Biochemist: The target is thioredoxin from Natronomonas: MSVTLKDFYADWCGPCKTQDPILEELAEDYPDVEFDKVDVDSEQDVANEYQVRSLPTLIVENDQGVVERFVGVTQRDDLETALGDAGA

The starting nanobody, numbered sequentially along its chain, is: QVQLVESGGGLVQAGGSLRLSCAASGSTSIIDEMGWYRQAPGKQRDFLAVISRGGSTYYADSVKGRFTISRDNAKNTAYLQMNSLKVEDTAVYYCAAILEETGYPDYWGQGTQVTVSS

Structural biologist: All structures here, and all gains or losses in binding, are computed rather than measured.

Biochemist: The first candidate makes Gly103→Asn and Tyr104→Phe in the binder's CDR3. Gly103 grazes the target's Trp12 and Leu55. Tyr104 packs against target Val40 and the Val52-to-Leu55 loop, and hydrogen-bonds to Val52's backbone. What happens to binding?

Structural biologist: It is predicted to fall sharply, with no reliable pose. Phenylalanine lacks the hydroxyl that presumably makes that bond, but either substitution could be responsible.

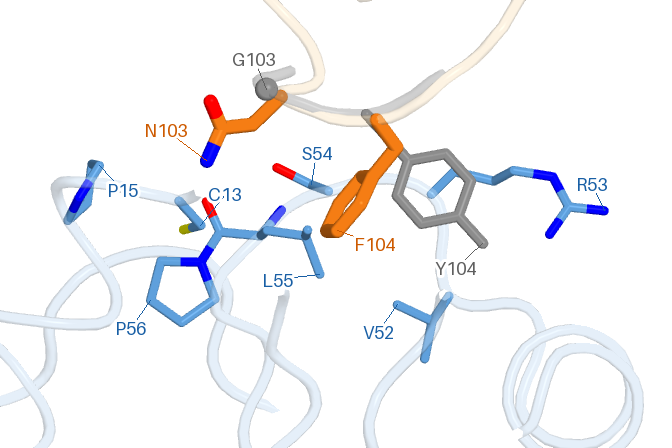
Gly103→Asn and Tyr104→Phe overlaid on the starting pose near target Pro15 and Val52 to Leu55, with old side chains gray, new ones orange and target residues blue. Each close-up shows one of several predicted models, with close polar atoms joined by dashes; a bond that most other predictions lack is treated as absent in the text.

Biochemist: Does Tyr104→Phe represent an improvement when paired with Glu33→Ser? Glu33, in CDR1, only brushes target Trp12.

Structural biologist: No, the prediction is a regression, and the placement is uncertain. The missing hydroxyl is again a suspect, though unproven.

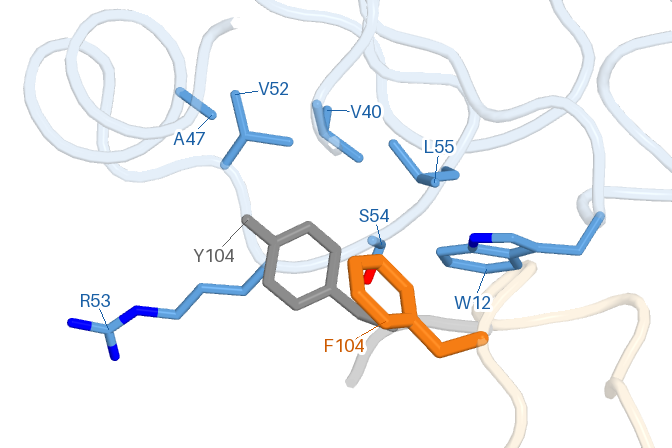
Tyr104→Phe beside target Val40 and Val52 to Leu55.

Biochemist: Does Tyr104→Leu with Asp106→Lys tend to improve or spoil binding? Asp106, also in CDR3, lightly touches target Arg53.

Structural biologist: It is expected to spoil it badly, and no convincing complex emerges. Leucine gives up both ring and hydroxyl, while lysine brings positive charge near an arginine. Either could hurt.

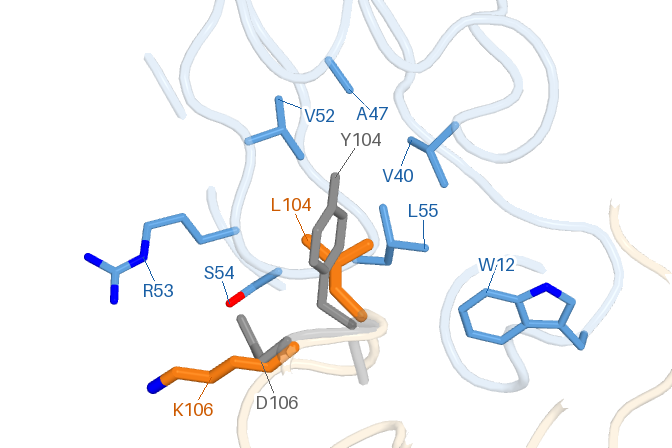
Tyr104→Leu and Asp106→Lys near target Val40, Val52 and Arg53.

Biochemist: Should Ile98→Phe with Asp106→Asn be avoided? Ile98, in CDR3, rests against target Trp12.

Structural biologist: As a pair, yes: predicted binding drops steeply, without a dependable pose. The larger ring might crowd Trp12, but I can't separate the two effects.

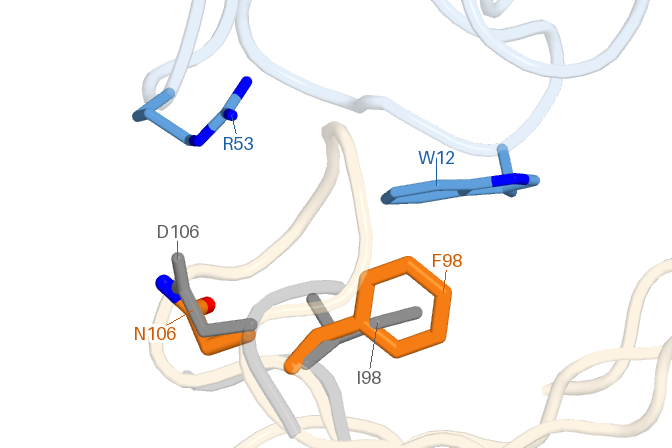
Ile98→Phe and Asp106→Asn overlaid on the starting pose, with target Trp12 and Arg53.

Biochemist: Does Tyr104→Phe alone, at that contact with the target's Val52 loop, make a better or a worse binder?

Structural biologist: A much worse one, by prediction, with no settled placement. Only the hydroxyl is gone, so I infer that its bond to the target's backbone helps anchor CDR3. Backbone bonds can fix a position in a way that greasy packing cannot.

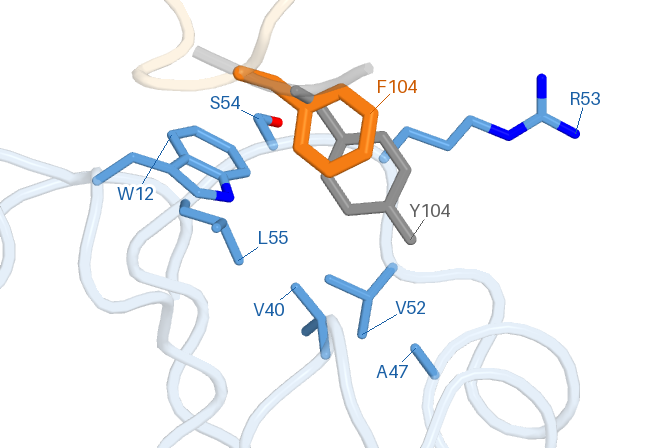
Tyr104→Phe with target Trp12, Val40 and Val52 to Leu55.

Biochemist: Would Gly103→Val make the binder better, given how lightly glycine touches target Trp12 and Leu55?

Structural biologist: Probably not; it looks far worse, and the model can't place it confidently. Valine branches right beside the backbone, which may suit neither the loop's shape nor the available space.

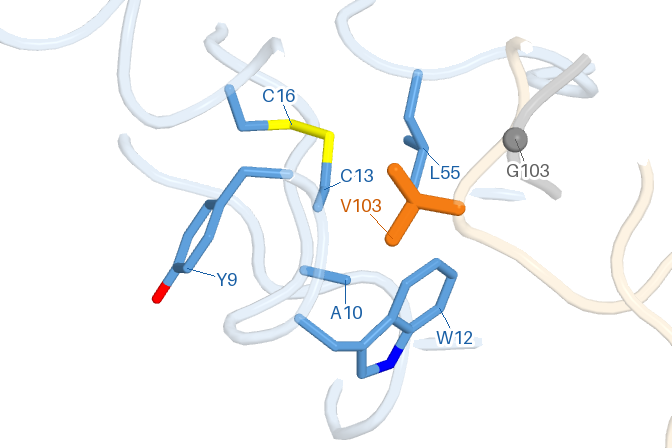
Gly103→Val overlaid on the starting pose near target Trp12, Cys13, Cys16 and Leu55.

Biochemist: What happens when those neighboring CDR3 positions take Gly103→Met and Tyr104→Asp?

Structural biologist: Predicted binding goes far down, and the pose is unresolved. Aspartate is short and charged, probably a poor replacement for a ring lying against valines and a leucine. Methionine's share is unknown.

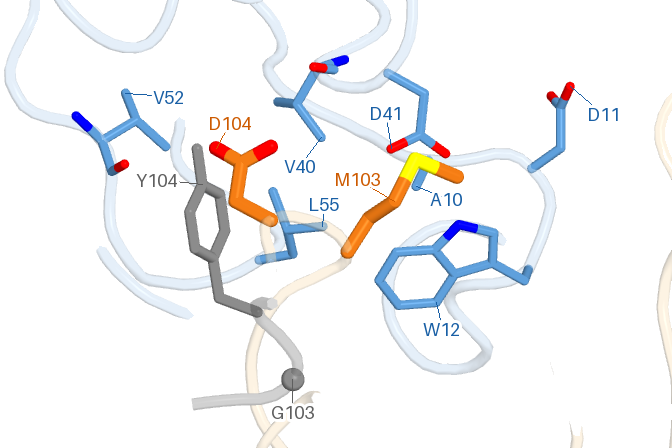
Gly103→Met and Tyr104→Asp overlaid on the starting pose near target Trp12, Val40, Val52 and Leu55.

Biochemist: Is Tyr104→Glu, by itself at that same contact, an improvement?

Structural biologist: No, it is a large computed regression, lacking a credible pose. Glutamate offers no aromatic face, and its carboxylate cannot donate a hydrogen bond to a backbone carbonyl, as tyrosine probably does.

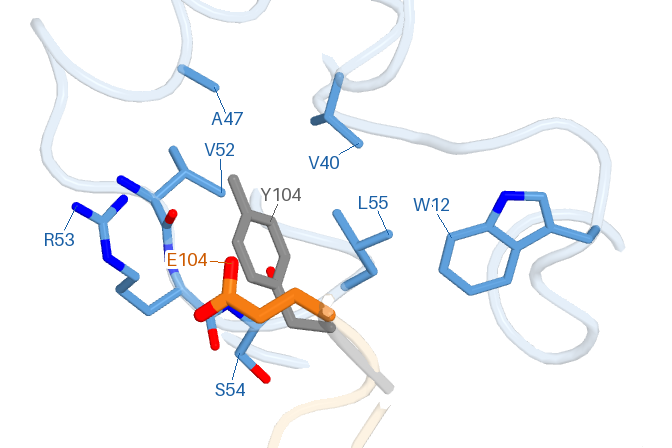
Tyr104→Glu overlaid on the starting pose beside target Val40 and Val52 to Leu55.

Biochemist: Both Ile98 and Gly103 of the binder border target Trp12. Do Ile98→Phe and Gly103→Phe together help or harm?

Structural biologist: They are predicted to harm binding greatly, leaving no clear docking arrangement. Two added rings may overfill the space around the tryptophan, though one might be enough.

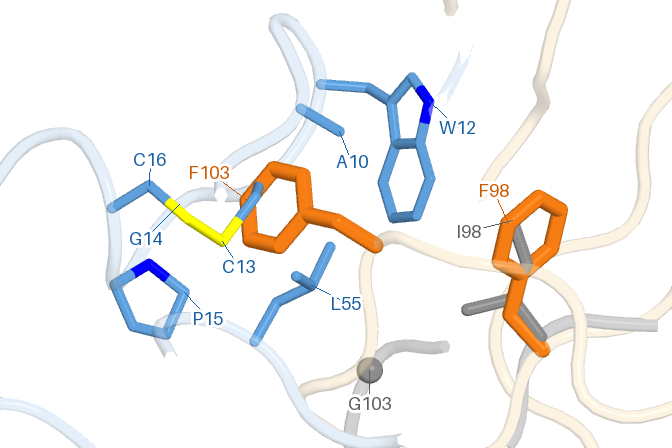
Ile98→Phe and Gly103→Phe overlaid on the starting pose near target Trp12 to Cys16 and Leu55.

Biochemist: Tyr58, in CDR2, lies against target Asp11 and Trp12. Should Tyr58→Phe be avoided?

Structural biologist: Yes, modelled binding drops heavily and the pose becomes unreliable. The hydroxyl may suit the nearby aspartate, but the starting contacts show no hydrogen bond there to explain the loss.

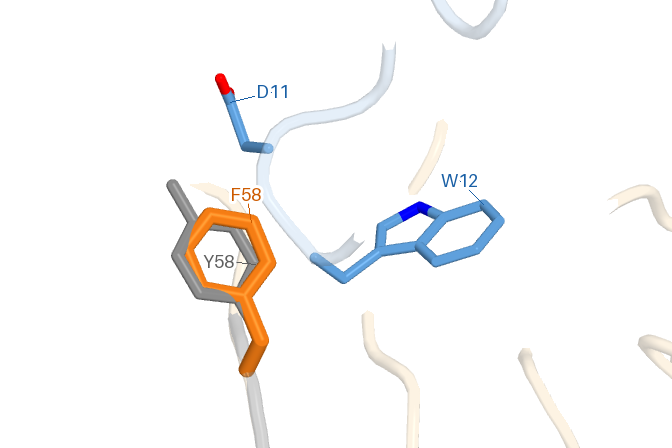
Tyr58→Phe overlaid on the starting pose with target Asp11 and Trp12.

Biochemist: Val50, also in CDR2, packs against target Trp12. Is the binder better or worse with Val50→Phe?

Structural biologist: Far worse in the prediction, with no trustworthy complex. Valine may already fit the tryptophan closely, leaving no room for a larger side chain.

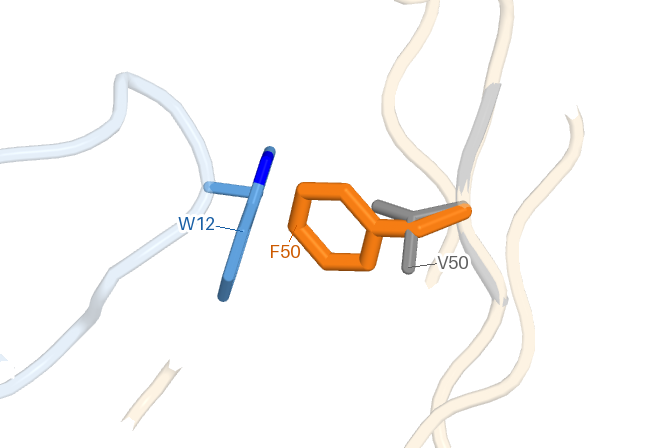
Val50→Phe overlaid on the starting pose beside target Trp12.

Biochemist: Would Glu33→Ser with Gly103→Asn make the binder better? Both original residues skim target Trp12, and the glycine also skims Leu55.

Structural biologist: Probably, yes, and by a large predicted margin. This becomes the working design. Asn103 packs against target Pro15 and Leu55, while Ser33 makes no consistent contact. Asparagine may fill a gap while tolerating glycine-like backbone angles, and losing glutamate may help against an acidic target. Neither gets sole credit. Each appeared earlier alongside Tyr104→Phe, which may have masked a benefit.

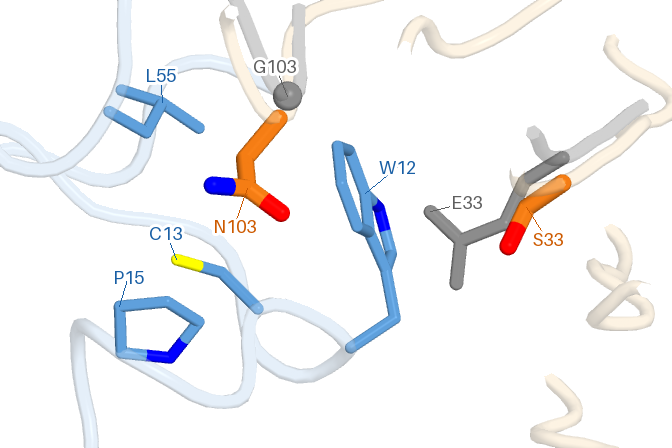
Gly103→Asn and Glu33→Ser with target Trp12, Cys13, Pro15 and Leu55.

Biochemist: Thr102, in the working design's CDR3, packs against target Ser54 and makes backbone hydrogen bonds involving Ser54 and Leu55. What happens with Thr102→Val?

Structural biologist: Binding likely goes down a long way. Valine keeps those contacts, although binder Tyr104 stops packing against Ser54. Threonine's hydroxyl may help shape the loop, but the contacts hardly explain so large an effect.

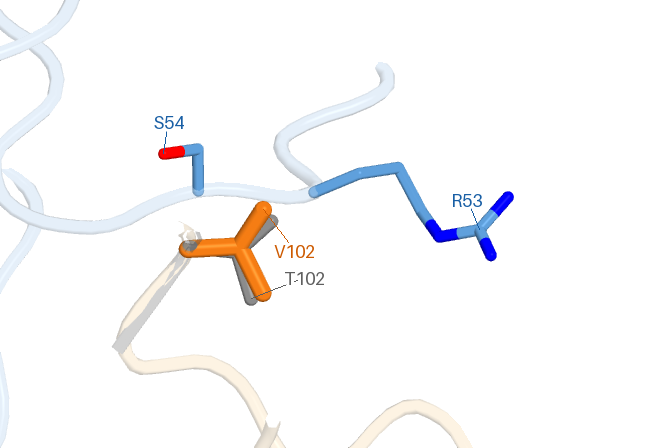
Thr102→Val beside target Arg53 and Ser54.

Biochemist: In the working design, Tyr58 also hydrogen-bonds to target Asp11, and Tyr104 still holds the Val52 loop. Is Tyr58→Phe with Tyr104→Gly an improvement?

Structural biologist: No, a severe predicted regression, with no firm pose. One tyrosine loses its hydroxyl and the other its entire side chain, plausibly loosening two anchors at once.

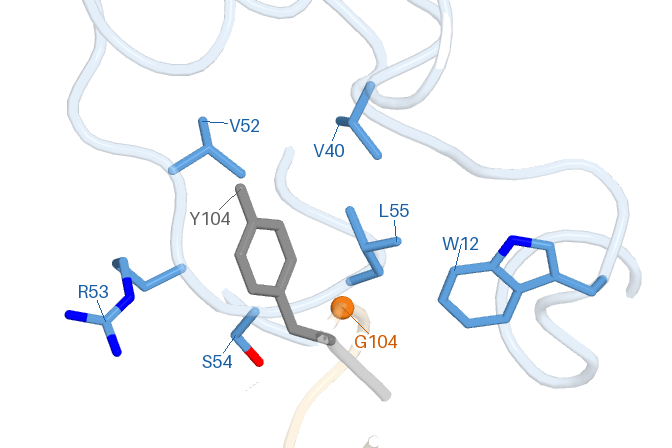
Tyr104→Gly overlaid on the working design's pose near target Val40 and Val52 to Leu55.

Biochemist: The binder's Asp106 now forms a salt bridge with target Arg53. Does Asp106→Asn tend to improve or spoil things?

Structural biologist: It tends to improve computed binding, so it joins the working design. Asn106 hydrogen-bonds to Arg53's backbone instead. An amide can donate a bond where a carboxylate cannot, and that may be worth more than a salt bridge competing with water. It also makes Ile98→Phe the likelier culprit in their earlier pairing, although the background differs.

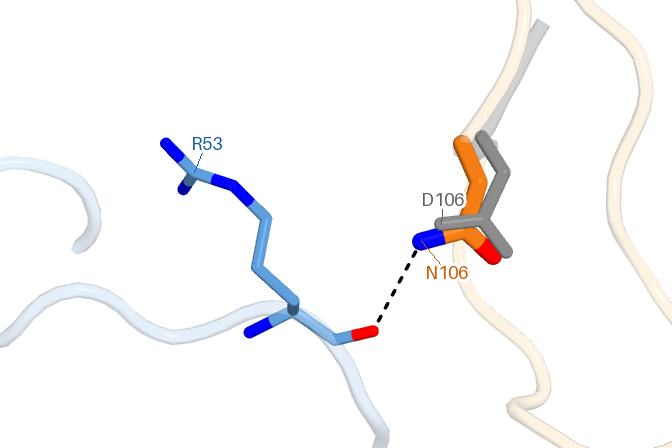
Asp106→Asn beside target Arg53.

Biochemist: Should Thr102→Tyr be avoided, where the threonine sits along target Ser54 and Leu55?

Structural biologist: Yes, predicted binding falls substantially, and the binder shifts. Tyr102 hydrogen-bonds to target Asn48 and packs against Arg53. Binder Asn103 gains a backbone bond with Arg53 and packing on Ser54, and Tyr104 reaches Trp12. But framework Tyr37 and Arg45 lose their holds on target Asp41 and Gln44, respectively. The new contacts apparently don't repay those lost, including threonine's own.

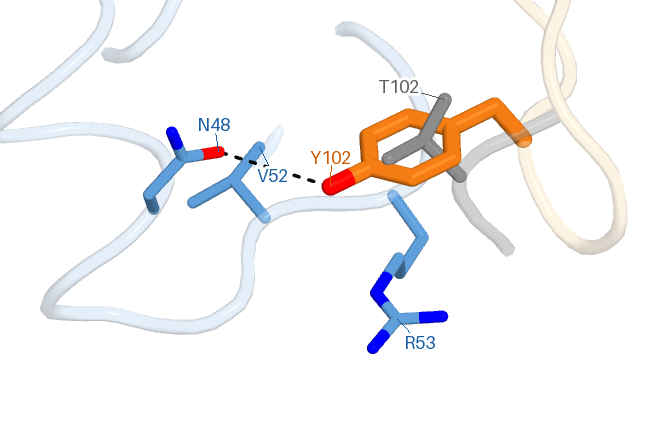
Thr102→Tyr with target Asn48, Val52 and Arg53, the previous binder overlaid on the candidate's pose.

Biochemist: Do Val50→Ile, against target Trp12, and Thr102→Arg, against target Ser54, give a better or a worse binder?

Structural biologist: A far worse one is predicted, and its position is indeterminate. Isoleucine could crowd the tryptophan, or arginine could disturb the backbone pairing and repel target Arg53.

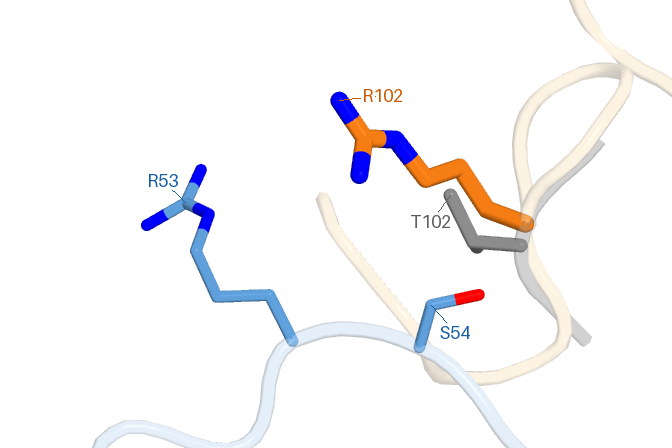
Thr102→Arg near target Arg53 and Ser54.

Biochemist: Would Asn103→Ile make the binder better? The asparagine packs against target Pro15 and Leu55.

Structural biologist: Probably not; predicted binding is much weaker, with no secure pose. Like valine, isoleucine branches beside the backbone, so shape seems to matter more here than matching hydrophobic neighbors.

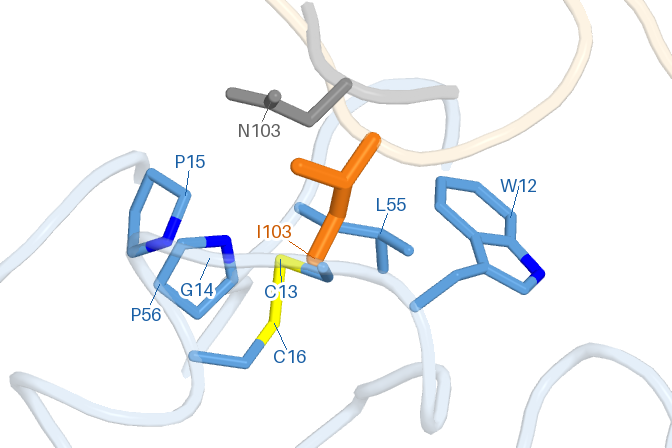
Asn103→Ile overlaid on the working design's pose near target Trp12 to Cys16 and Leu55.

Biochemist: Which design comes out best overall?

Structural biologist: The one carrying Glu33→Ser, Gly103→Asn and Asp106→Asn, which has a confidently modelled interface and is predicted to bind far better than the start: QVQLVESGGGLVQAGGSLRLSCAASGSTSIIDSMGWYRQAPGKQRDFLAVISRGGSTYYADSVKGRFTISRDNAKNTAYLQMNSLKVEDTAVYYCAAILEETNYPNYWGQGTQVTVSS

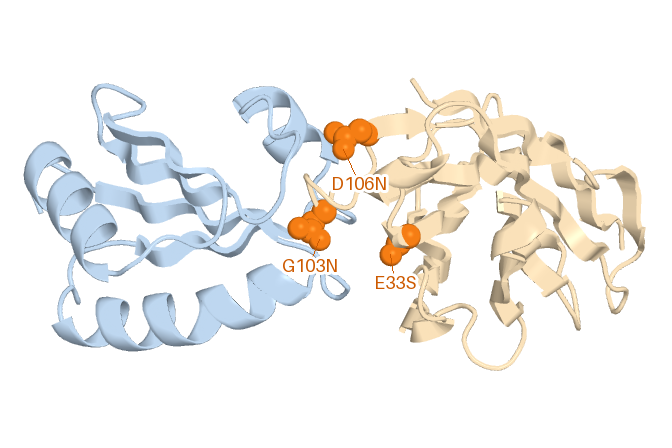
The whole final complex, with the target pale blue, the binder pale orange and side chains differing from the start as orange spheres.

Biochemist: So what does this target want from a binder?

Structural biologist: The predictions favor a close hydrophobic fit around target Trp12, supplied by binder Phe47, Val50, Tyr58, Ile98 and Pro105. Tyr58 should keep its hydroxyl, which can reach target Asp11. In the framework, Tyr37 bonds to target Asp41, Arg45 to target Gln44, and the binder's own Gln44 to the backbone of target Ser42.

Along the target's Val52-to-Leu55 loop, they favor backbone hydrogen bonding, with threonine at binder position 102, tyrosine at 104 and asparagine at 106. Asparagine at 103, against target Pro15 and Leu55, is favored together with serine at 33.

They argue against removing the hydroxyls at 58, 102 or 104, placing valine or isoleucine at 103, and adding bulk at 50, 102 or, less certainly, 98.